The target is IMP cyclohydrolase from Lentisphaerota.

Target sequence: MYIGRIVAIARTRDGRGAALYRVSSRSFPNRMAQTLADGKTVAIIPKPGFENDIHKNPYIAYNCLRFANRFAIVTNGSHTDPIAIQIEKGIPPRDALANVMLNMDFEHDSLDTPRISAVITPSGDKGWLGIVRRDALLIREFNLNPGQAYYISTYEKNRPSDNQVDNNFTPVNAQQACDFILGQGVFAEFEKPVTAVCAVAKQDGTFEFHSKDC

Starting minibinder, the first template: MSLFEQFAEALKSFFRYDKEKFKKALEFLKELKNKEKSLEEVKEEFEKEFPHDDEHKYMMFYLQELKDD

Structure prediction before any mutation:
Amino acid sequence: MYIGRIVAIARTRDGRGAALYRVSSRSFPNRMAQTLADGKTVAIIPKPGFENDIHKNPYIAYNCLRFANRFAIVTNGSHTDPIAIQIEKGIPPRDALANVMLNMDFEHDSLDTPRISAVITPSGDKGWLGIVRRDALLIREFNLNPGQAYYISTYEKNRPSDNQVDNNFTPVNAQQACDFILGQGVFAEFEKPVTAVCAVAKQDGTFEFHSKDC
Amino acid sequence: MSLFEQFAEALKSFFRYDKEKFKKALEFLKELKNKEKSLEEVKEEFEKEFPHDDEHKYMMFYLQELKDD
Repeated sequence: MYIGRIVAIARTRDGRGAALYRVSSRSFPNRMAQTLADGKTVAIIPKPGFENDIHKNPYIAYNCLRFANRFAIVTNGSHTDPIAIQIEKGIPPRDALANVMLNMDFEHDSLDTPRISAVITPSGDKGWLGIVRRDALLIREFNLNPGQAYYISTYEKNRPSDNQVDNNFTPVNAQQACDFILGQGVFAEFEKPVTAVCAVAKQDGTFEFHSKDC
Repeated sequence: MSLFEQFAEALKSFFRYDKEKFKKALEFLKELKNKEKSLEEVKEEFEKEFPHDDEHKYMMFYLQELKDD
């Protein structure tokens, strides 16, 4: 089943928050993750030799992972940055997602591509999933039990739901979280993985992060 | 980091592949910050320079926030 890009919020079995992002793509598979010079921002960019893909679709390169006010934020687009800036100002995550995603809307490309977002606390006890589509703007807070992951995608699994859950989230670090969203648990059935970018809280409440290109 | 500086860094990332668009977008932020132009003037001129929907919406968010600061 092809469901497009995926964002997830999760809680490790020992009670630490995780934010997970997966690029799945049929049209633009030649992309990679890059950590920016600040050491804290991860972008999705074309692989070397595929930079001309930007001219075909400018939506394919963006910052996908940022941190603000101890939250981790993952998205599938340019809305990452204004969400992080709002959260850094002290705006609650639900409200930051709603405000930014209302103003930026779905991507006005040929597919009306939805924007998706996830935000997680360091303890993983609370998280937020958001999607803006042509026909809906949906933001929802979740309470997570240890070992749970909730997810949404751009297609098919495109609303925050209690039924979009993996109850056996086994990763304990960001590298394992990348492996997980690329092909383990419920994510094993989803097609065309390209790259993953994940953050997992450490015991001190700060986040480590990792990226893995296919 | 000031709000202006945060927006400037975000614009640098957004226009990563077009340094001239970054410079132009940054000029609009400076004109509003320095009160050289009103928000309405900057919005009108920016839309002419950056008619793509994503560029417009991205920038409009920052212009409004900066004016209110």

However plausible they look, the structures and binding effects described here are predictions, not measurements.

Q: The first candidate has glycine in place of Tyr17, a loop residue resting on the target's Pro46 and Ile54, and threonine in place of His56, which makes no lasting target contact. Is it predicted to bind less or more avidly than the template?

A: Far less avidly. No reliable bound arrangement emerges. Glycine probably leaves a hydrophobic patch uncovered, though either change could contribute.

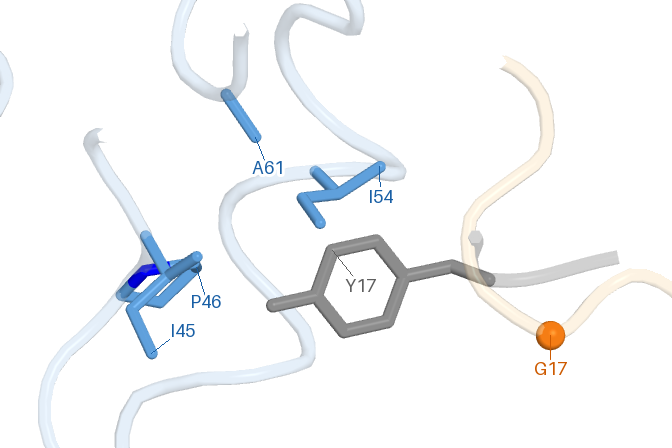
Glycine in place of Tyr17, with the old side chain gray, the new residue orange, and the target's Ile45, Pro46, Ile54 and Ala61 blue. Here and below, any dashes link polar atoms that lie close in one sampled model; the text goes by what most predictions agree on, which may be fewer bonds.

Q: The binder's Phe14 lies against the target's Ser78, and its Glu65 forms a salt bridge with the target's Lys89. What is your verdict on tryptophan in place of Phe14 with glutamine in place of Glu65: help, hindrance or neither?

A: A large hindrance to predicted binding. Tryptophan still meets Ser78, while glutamine offers Lys89 only a hydrogen bond. The lost charge, the bulkier ring or both may be responsible.

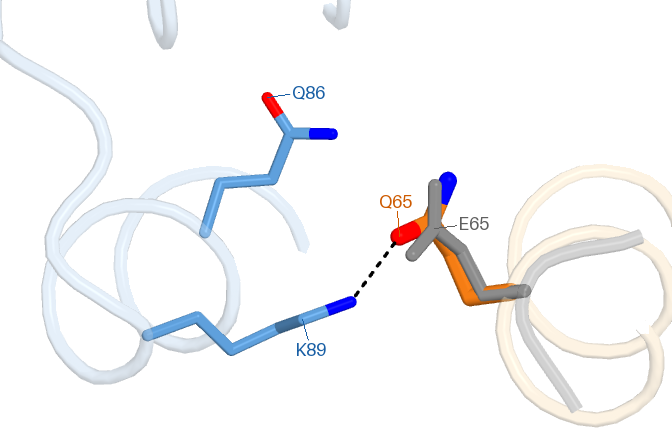
Glutamine in place of Glu65, beside the target's Gln86 and Lys89.

Q: Now take lysine in place of Arg16, which grazes the target's Leu36, Ala43, Ile45 and Asn63; asparagine in place of Tyr17, over the target's Pro46 and Ile54; and histidine in place of Asp53, which touches and hydrogen-bonds to the target's His108. Would this be a step backward?

A: Yes, modelled binding worsens. Lysine skims Ala43 and Ile45, asparagine hardly reaches Ile54, and histidine meets His108 without the hydrogen bond. Losing the tyrosine's packing is one plausible cause.

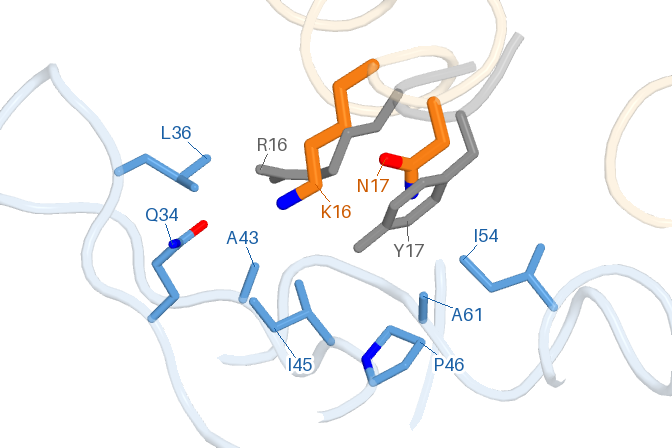
Lysine in place of Arg16 and asparagine in place of Tyr17, near the target's Ala43, Ile45, Pro46 and Ile54.

Q: The binder's Tyr58, in helix 4, nestles against the target's Ser78, Pro82 and Met104 and hydrogen-bonds to its Asp81. With tryptophan in place of Tyr58, should we expect less or more avid binding?

A: Less avid, by prediction. Tryptophan hydrogen-bonds to Asp81 and the Ser78 backbone but leaves Met104, and the binder's Phe61 trades the target's Gln86 for Met104. The larger ring may disturb how these neighbours fit together.

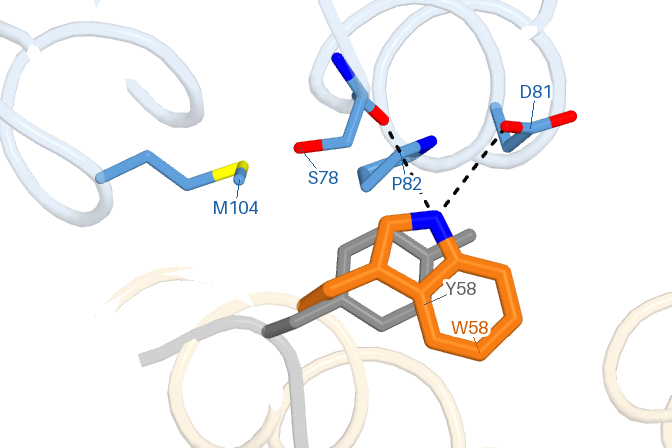
Tryptophan in place of Tyr58, among the target's Ser78, Asp81, Pro82 and Met104.

Q: Consider phenylalanine in place of Leu3, which brushes the target's Ile85 and Lys89, and tyrosine in place of Ser13, which hydrogen-bonds to the target's Asn63. A help, a hindrance or neither?

A: A severe hindrance, as computed. The candidate has no convincing placement on the target. Perhaps tyrosine is too large for the serine's niche, but its effect cannot be separated from the phenylalanine's.

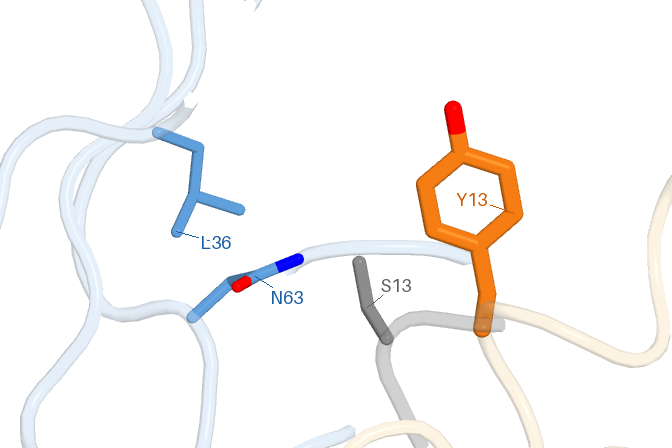
Tyrosine in place of Ser13, near the target's Leu36 and Asn63.

Q: The binder's Tyr17 covers the target's Pro46 and Ile54, and its Phe61 sits among the target's Pro82, Gln86, Val100 and Asn103. Would arginine in place of Tyr17 with isoleucine in place of Phe61 set the binder back?

A: Yes, predicted binding worsens sharply. How it would dock becomes uncertain, probably because aromatic rings suit these largely nonpolar surfaces better than the replacements do.

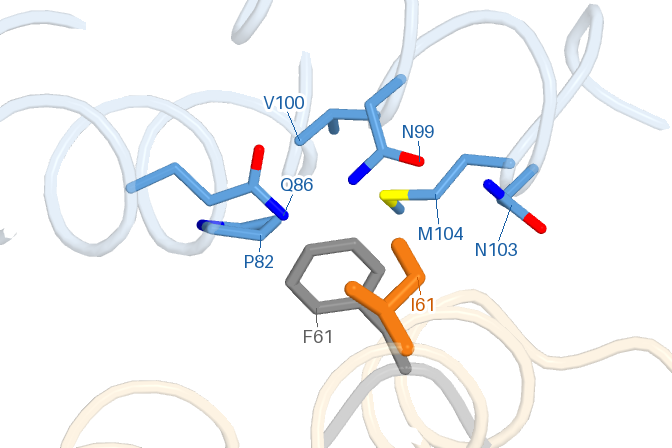
Isoleucine in place of Phe61, facing the target's Pro82, Gln86, Val100 and Asn103.

Q: This candidate has glutamate in place of Ser13, isoleucine in place of Phe14 and glutamine in place of Glu65. The old residues meet the target's Asn63, Ser78 and Lys89, respectively. Does it bind less or more avidly in the model?

A: Much less avidly, the prediction says. There is no dependable complex to inspect, so it is only an inference that the hydrogen bond, the packing or the salt bridge is missed.

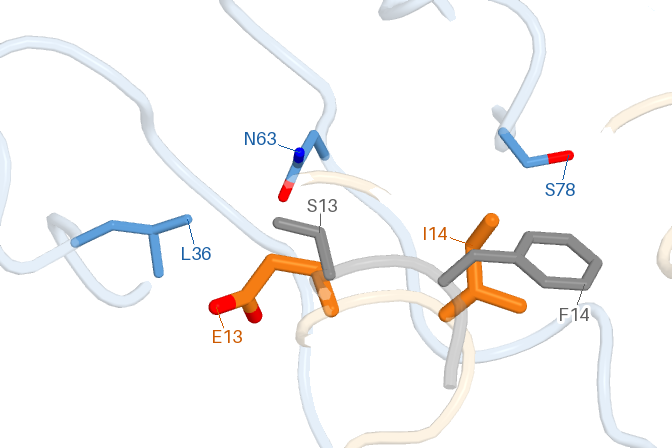
Glutamate in place of Ser13 and isoleucine in place of Phe14, with the target's Leu36, Asn63 and Ser78.

Q: The binder's His52 and Asp54 both touch the target's Tyr59, and Asp54 also hydrogen-bonds to the target's Ser78 and pairs with its Arg115. The binder's Lys57 lies along the target's Met104 and pairs with its Asp105. How do you judge arginine in place of His52, methionine in place of Asp54 and leucine in place of Lys57?

A: A major hindrance to expected binding. The model cannot place this candidate with confidence, plausibly because greasy side chains cannot satisfy the charges on Arg115 and Asp105.

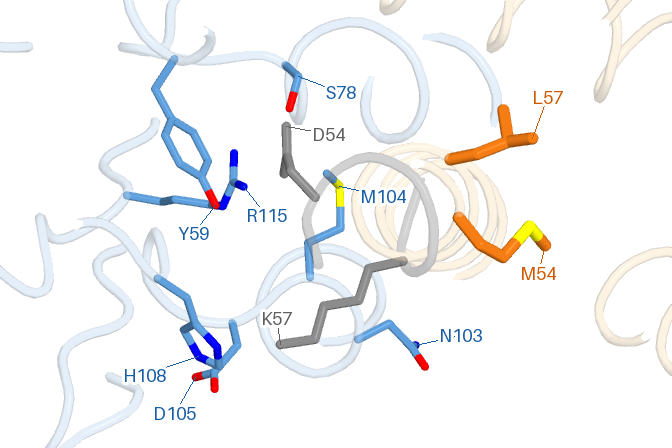
Methionine in place of Asp54 and leucine in place of Lys57, overlaid on the template's pose beside the target's Tyr59, Asp105 and Arg115.

Q: Suppose we have tyrosine in place of Phe7, which leans on the target's Ile85, and glutamate in place of Asp54, partner to the target's Tyr59, Ser78 and Arg115. Is that a step backward?

A: No, a predicted step forward, and this candidate becomes the template. Both positions keep their contacts. The binder's Leu3 now rests on the target's Lys89, and its Lys57 hydrogen-bonds to the target's Phe106 backbone, though close to the like-charged Arg115. Glutamate's longer reach may ease the fit, but neither change is tested alone.

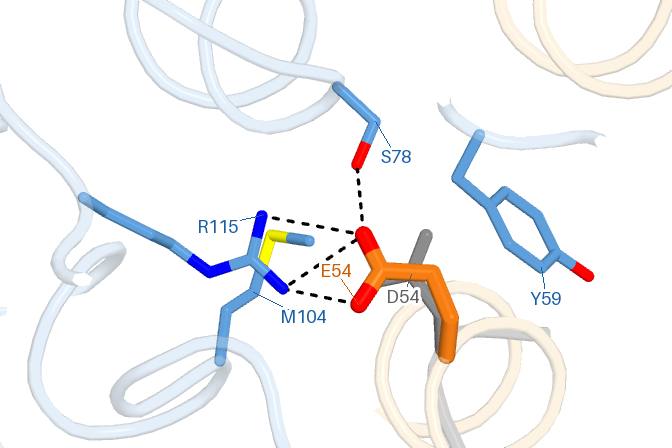
Glutamate in place of Asp54, with the target's Tyr59, Ser78 and Arg115.

Q: In this template, Glu65 hydrogen-bonds to the target's Gln86 and forms a salt bridge with its Lys89. Does aspartate in place of Glu65 make predicted binding less or more avid?

A: More avid, and the change is carried forward. The contacts are the same, so they do not explain the gain. Possibly the shorter side chain gives up less freedom in making them.

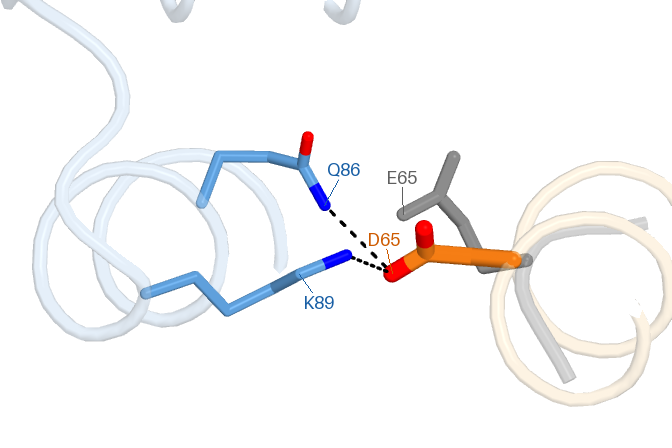
Aspartate in place of Glu65, beside the target's Gln86 and Lys89.

Q: Here we have arginine in place of Ala10, which touches the target's Asp81; valine in place of Tyr17, on the target's Ile54; and methionine in place of Tyr58, which now meets the target's Ser78, His79, Pro82, Met104 and Arg115. Help, hindrance or neither?

A: A large computed hindrance. Arginine pairs with Asp81 but crowds the target's positive Arg66. Valine keeps Ile54, while methionine merely brushes Met104 and loses the tyrosine's hydrogen bonds to Arg115 and the His79 backbone. An underfilled site and charge repulsion may both count.

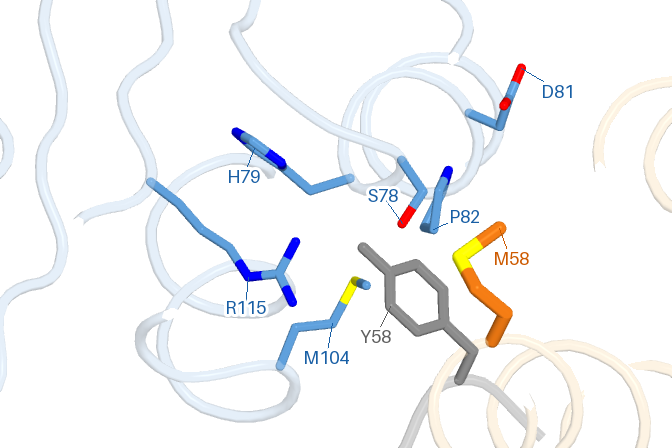
Methionine in place of Tyr58, among the target's Ser78, His79, Pro82, Met104 and Arg115.

Q: The binder's Ser13 hydrogen-bonds to the target's Asn63, its Phe61 spans the target's Pro82, Gln86, Asn99, Val100, Asn103 and Met104, and its Tyr62 also touches Pro82. Would tyrosine in place of Ser13, leucine in place of Phe61 and asparagine in place of Tyr62 lose ground?

A: Yes, a great deal, by prediction. The binder shifts, and the new tyrosine lies on the target's Leu36, Ala43 and Tyr62. Leucine misses Gln86 and Asn99, and asparagine scarcely reaches the target. Added bulk on helix 1 and thinner packing on helix 4 may together unseat it.

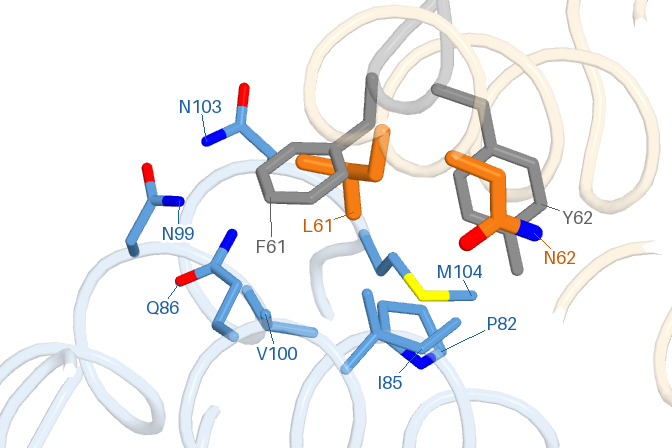
Leucine in place of Phe61 and asparagine in place of Tyr62, near the target's Pro82, Ile85, Val100 and Met104.

Q: The only change now is arginine in place of Tyr17, which rests on the target's Ile54. Less or more avid than the template?

A: Far less avid, as modelled. Arginine leaves Ile54 and only grazes the target's Glu51, while the binder's Tyr58 slips off the target's Met104. Position 17 therefore matters on its own, probably because a faint contact with an acid cannot replace hydrophobic packing.

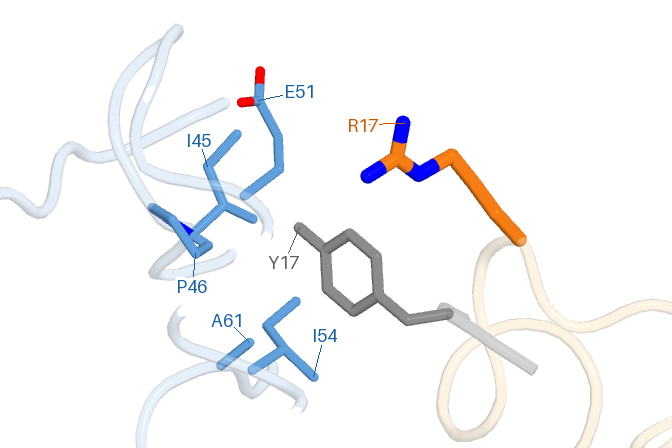
Arginine in place of Tyr17, near the target's Pro46, Glu51 and Ile54.

Q: The binder's Gln6 touches the target's Ile85, its Pro51 has no regular partner, and its Asp53 touches and hydrogen-bonds to the target's His108. Your verdict on lysine in place of Gln6, lysine in place of Pro51 and proline in place of Asp53?

A: A help to predicted binding, and all three changes enter the template. Lys6 keeps Ile85 and adds a salt bridge with the target's Glu88, while Lys51 and Pro53 make no lasting target contact. The new charge pair may help, or proline may steady the start of helix 4.

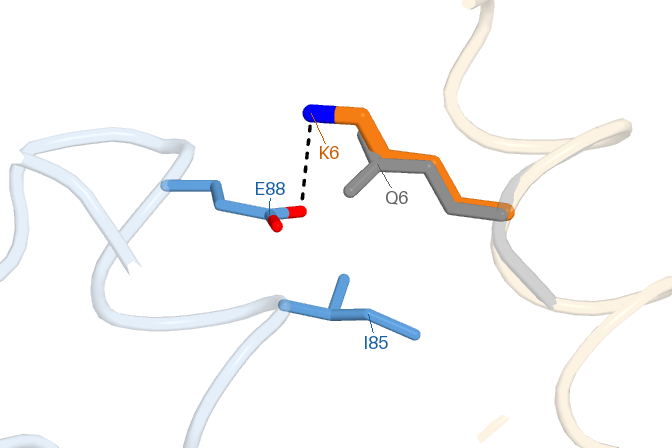
Lysine in place of Gln6, beside the target's Ile85 and Glu88.

Q: Take tyrosine in place of Lys57, now hydrogen-bonded to the target's His108 and Met104 backbone; methionine in place of Phe61, seated around the target's Pro82 and Val100; and glutamate in place of Asp65, partner to the target's Gln86 and Lys89. A step backward?

A: Yes, computed binding worsens greatly. Tyrosine meets Met104 and His108 without hydrogen bonds, methionine misses the target's Gln86, Asn99 and Asn103, and glutamate loses the Lys89 salt bridge. These losses probably add up.

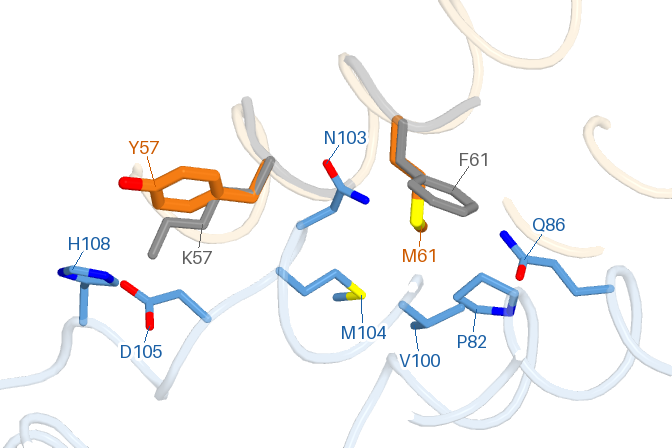
Methionine in place of Phe61 and tyrosine in place of Lys57, with the target's Pro82, Val100, Met104 and His108.

Q: What about arginine in place of Lys57, which lies along the target's Met104 and hydrogen-bonds to that residue's backbone and to the target's His108? Less or more avid?

A: About equally avid, in the prediction, so the template keeps lysine. Arginine lies against both residues and keeps the His108 hydrogen bond, but not the backbone one. Either long, positive side chain seems to serve.

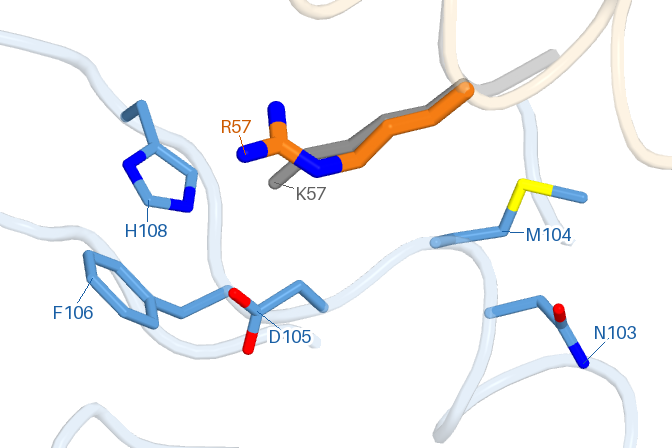
Arginine in place of Lys57, near the target's Met104, Asp105 and His108.

Q: This candidate has valine in place of Tyr17, which covers the target's Pro46 and Ile54, and phenylalanine in place of Glu55, which has no consistent target contact. Help, hindrance or neither?

A: A heavy hindrance to modelled binding. No trustworthy arrangement appears. Valine may be too short to cover the patch, and phenylalanine may impose its own cost.

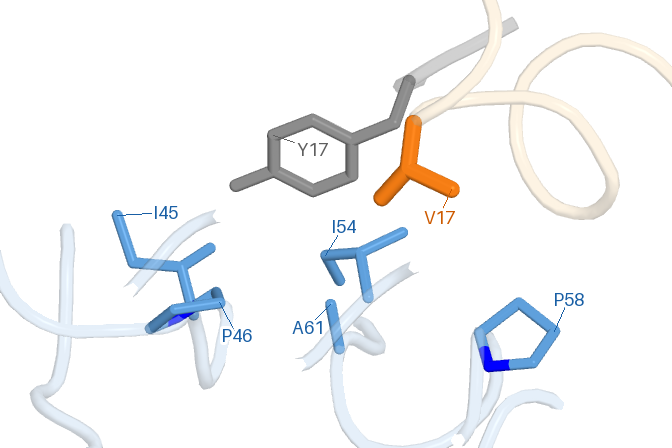
Valine in place of Tyr17, overlaid on the template's pose near the target's Ile45, Pro46 and Ile54.

Q: The binder's Asp65 hydrogen-bonds to the target's Gln86 and pairs with its Lys89. Would leucine in place of Asp65 be a step backward?

A: Yes, predicted binding worsens. Leucine only brushes Gln86, and the binder's Tyr7 and Lys57 lose hydrogen bonds. The binder's Asp69 takes over the salt bridge with Lys89, apparently without making up the difference.

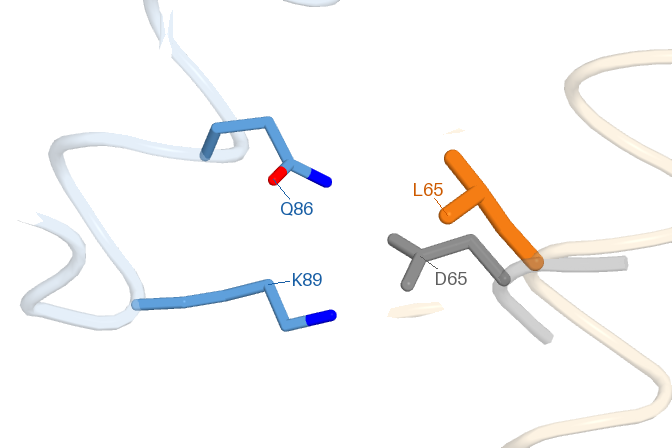
Leucine in place of Asp65, beside the target's Gln86 and Lys89.

The best design overall, predicted to be far better than the start, is: MSLFEKYAEALKSFFRYDKEKFKKALEFLKELKNKEKSLEEVKEEFEKEFKHPEEHKYMMFYLQDLKDD

It carries lysine in place of Gln6, tyrosine in place of Phe7, lysine in place of Pro51, proline in place of Asp53, glutamate in place of Asp54 and aspartate in place of Glu65, and its interface is modelled with confidence.

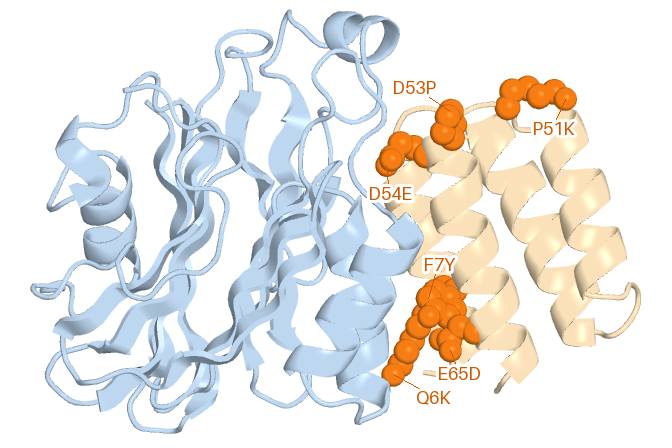
The whole final complex, with the target pale blue, the binder pale orange and the side chains that differ from the start as orange spheres.

What, then, does this target want? The predictions favor aromatic rings on its nonpolar patches: the binder's Tyr17 on the target's Pro46 and Ile54, Tyr58 against the target's Ser78, Pro82 and Met104, and Phe61 between the target helices bearing Pro82 and Val100. Single changes support both tyrosines, whereas the case for Phe61, and for the binder's small Ser13 and aromatic Phe14 and Tyr62, rests on combined changes.

Around these rings, the predictions favor complementary polar groups: an acid at binder position 54 for the target's Arg115, aspartate at 65 for its Gln86 and Lys89, lysine or arginine at 57 along its Met104 and His108, and perhaps lysine at 6 for its Glu88. The hydrogen bond from the binder's Asp53 appears dispensable. They disfavor small or positive replacements for Tyr17, a larger ring at 58, and neutral side chains at 54 or 65, where an acid answers a target charge.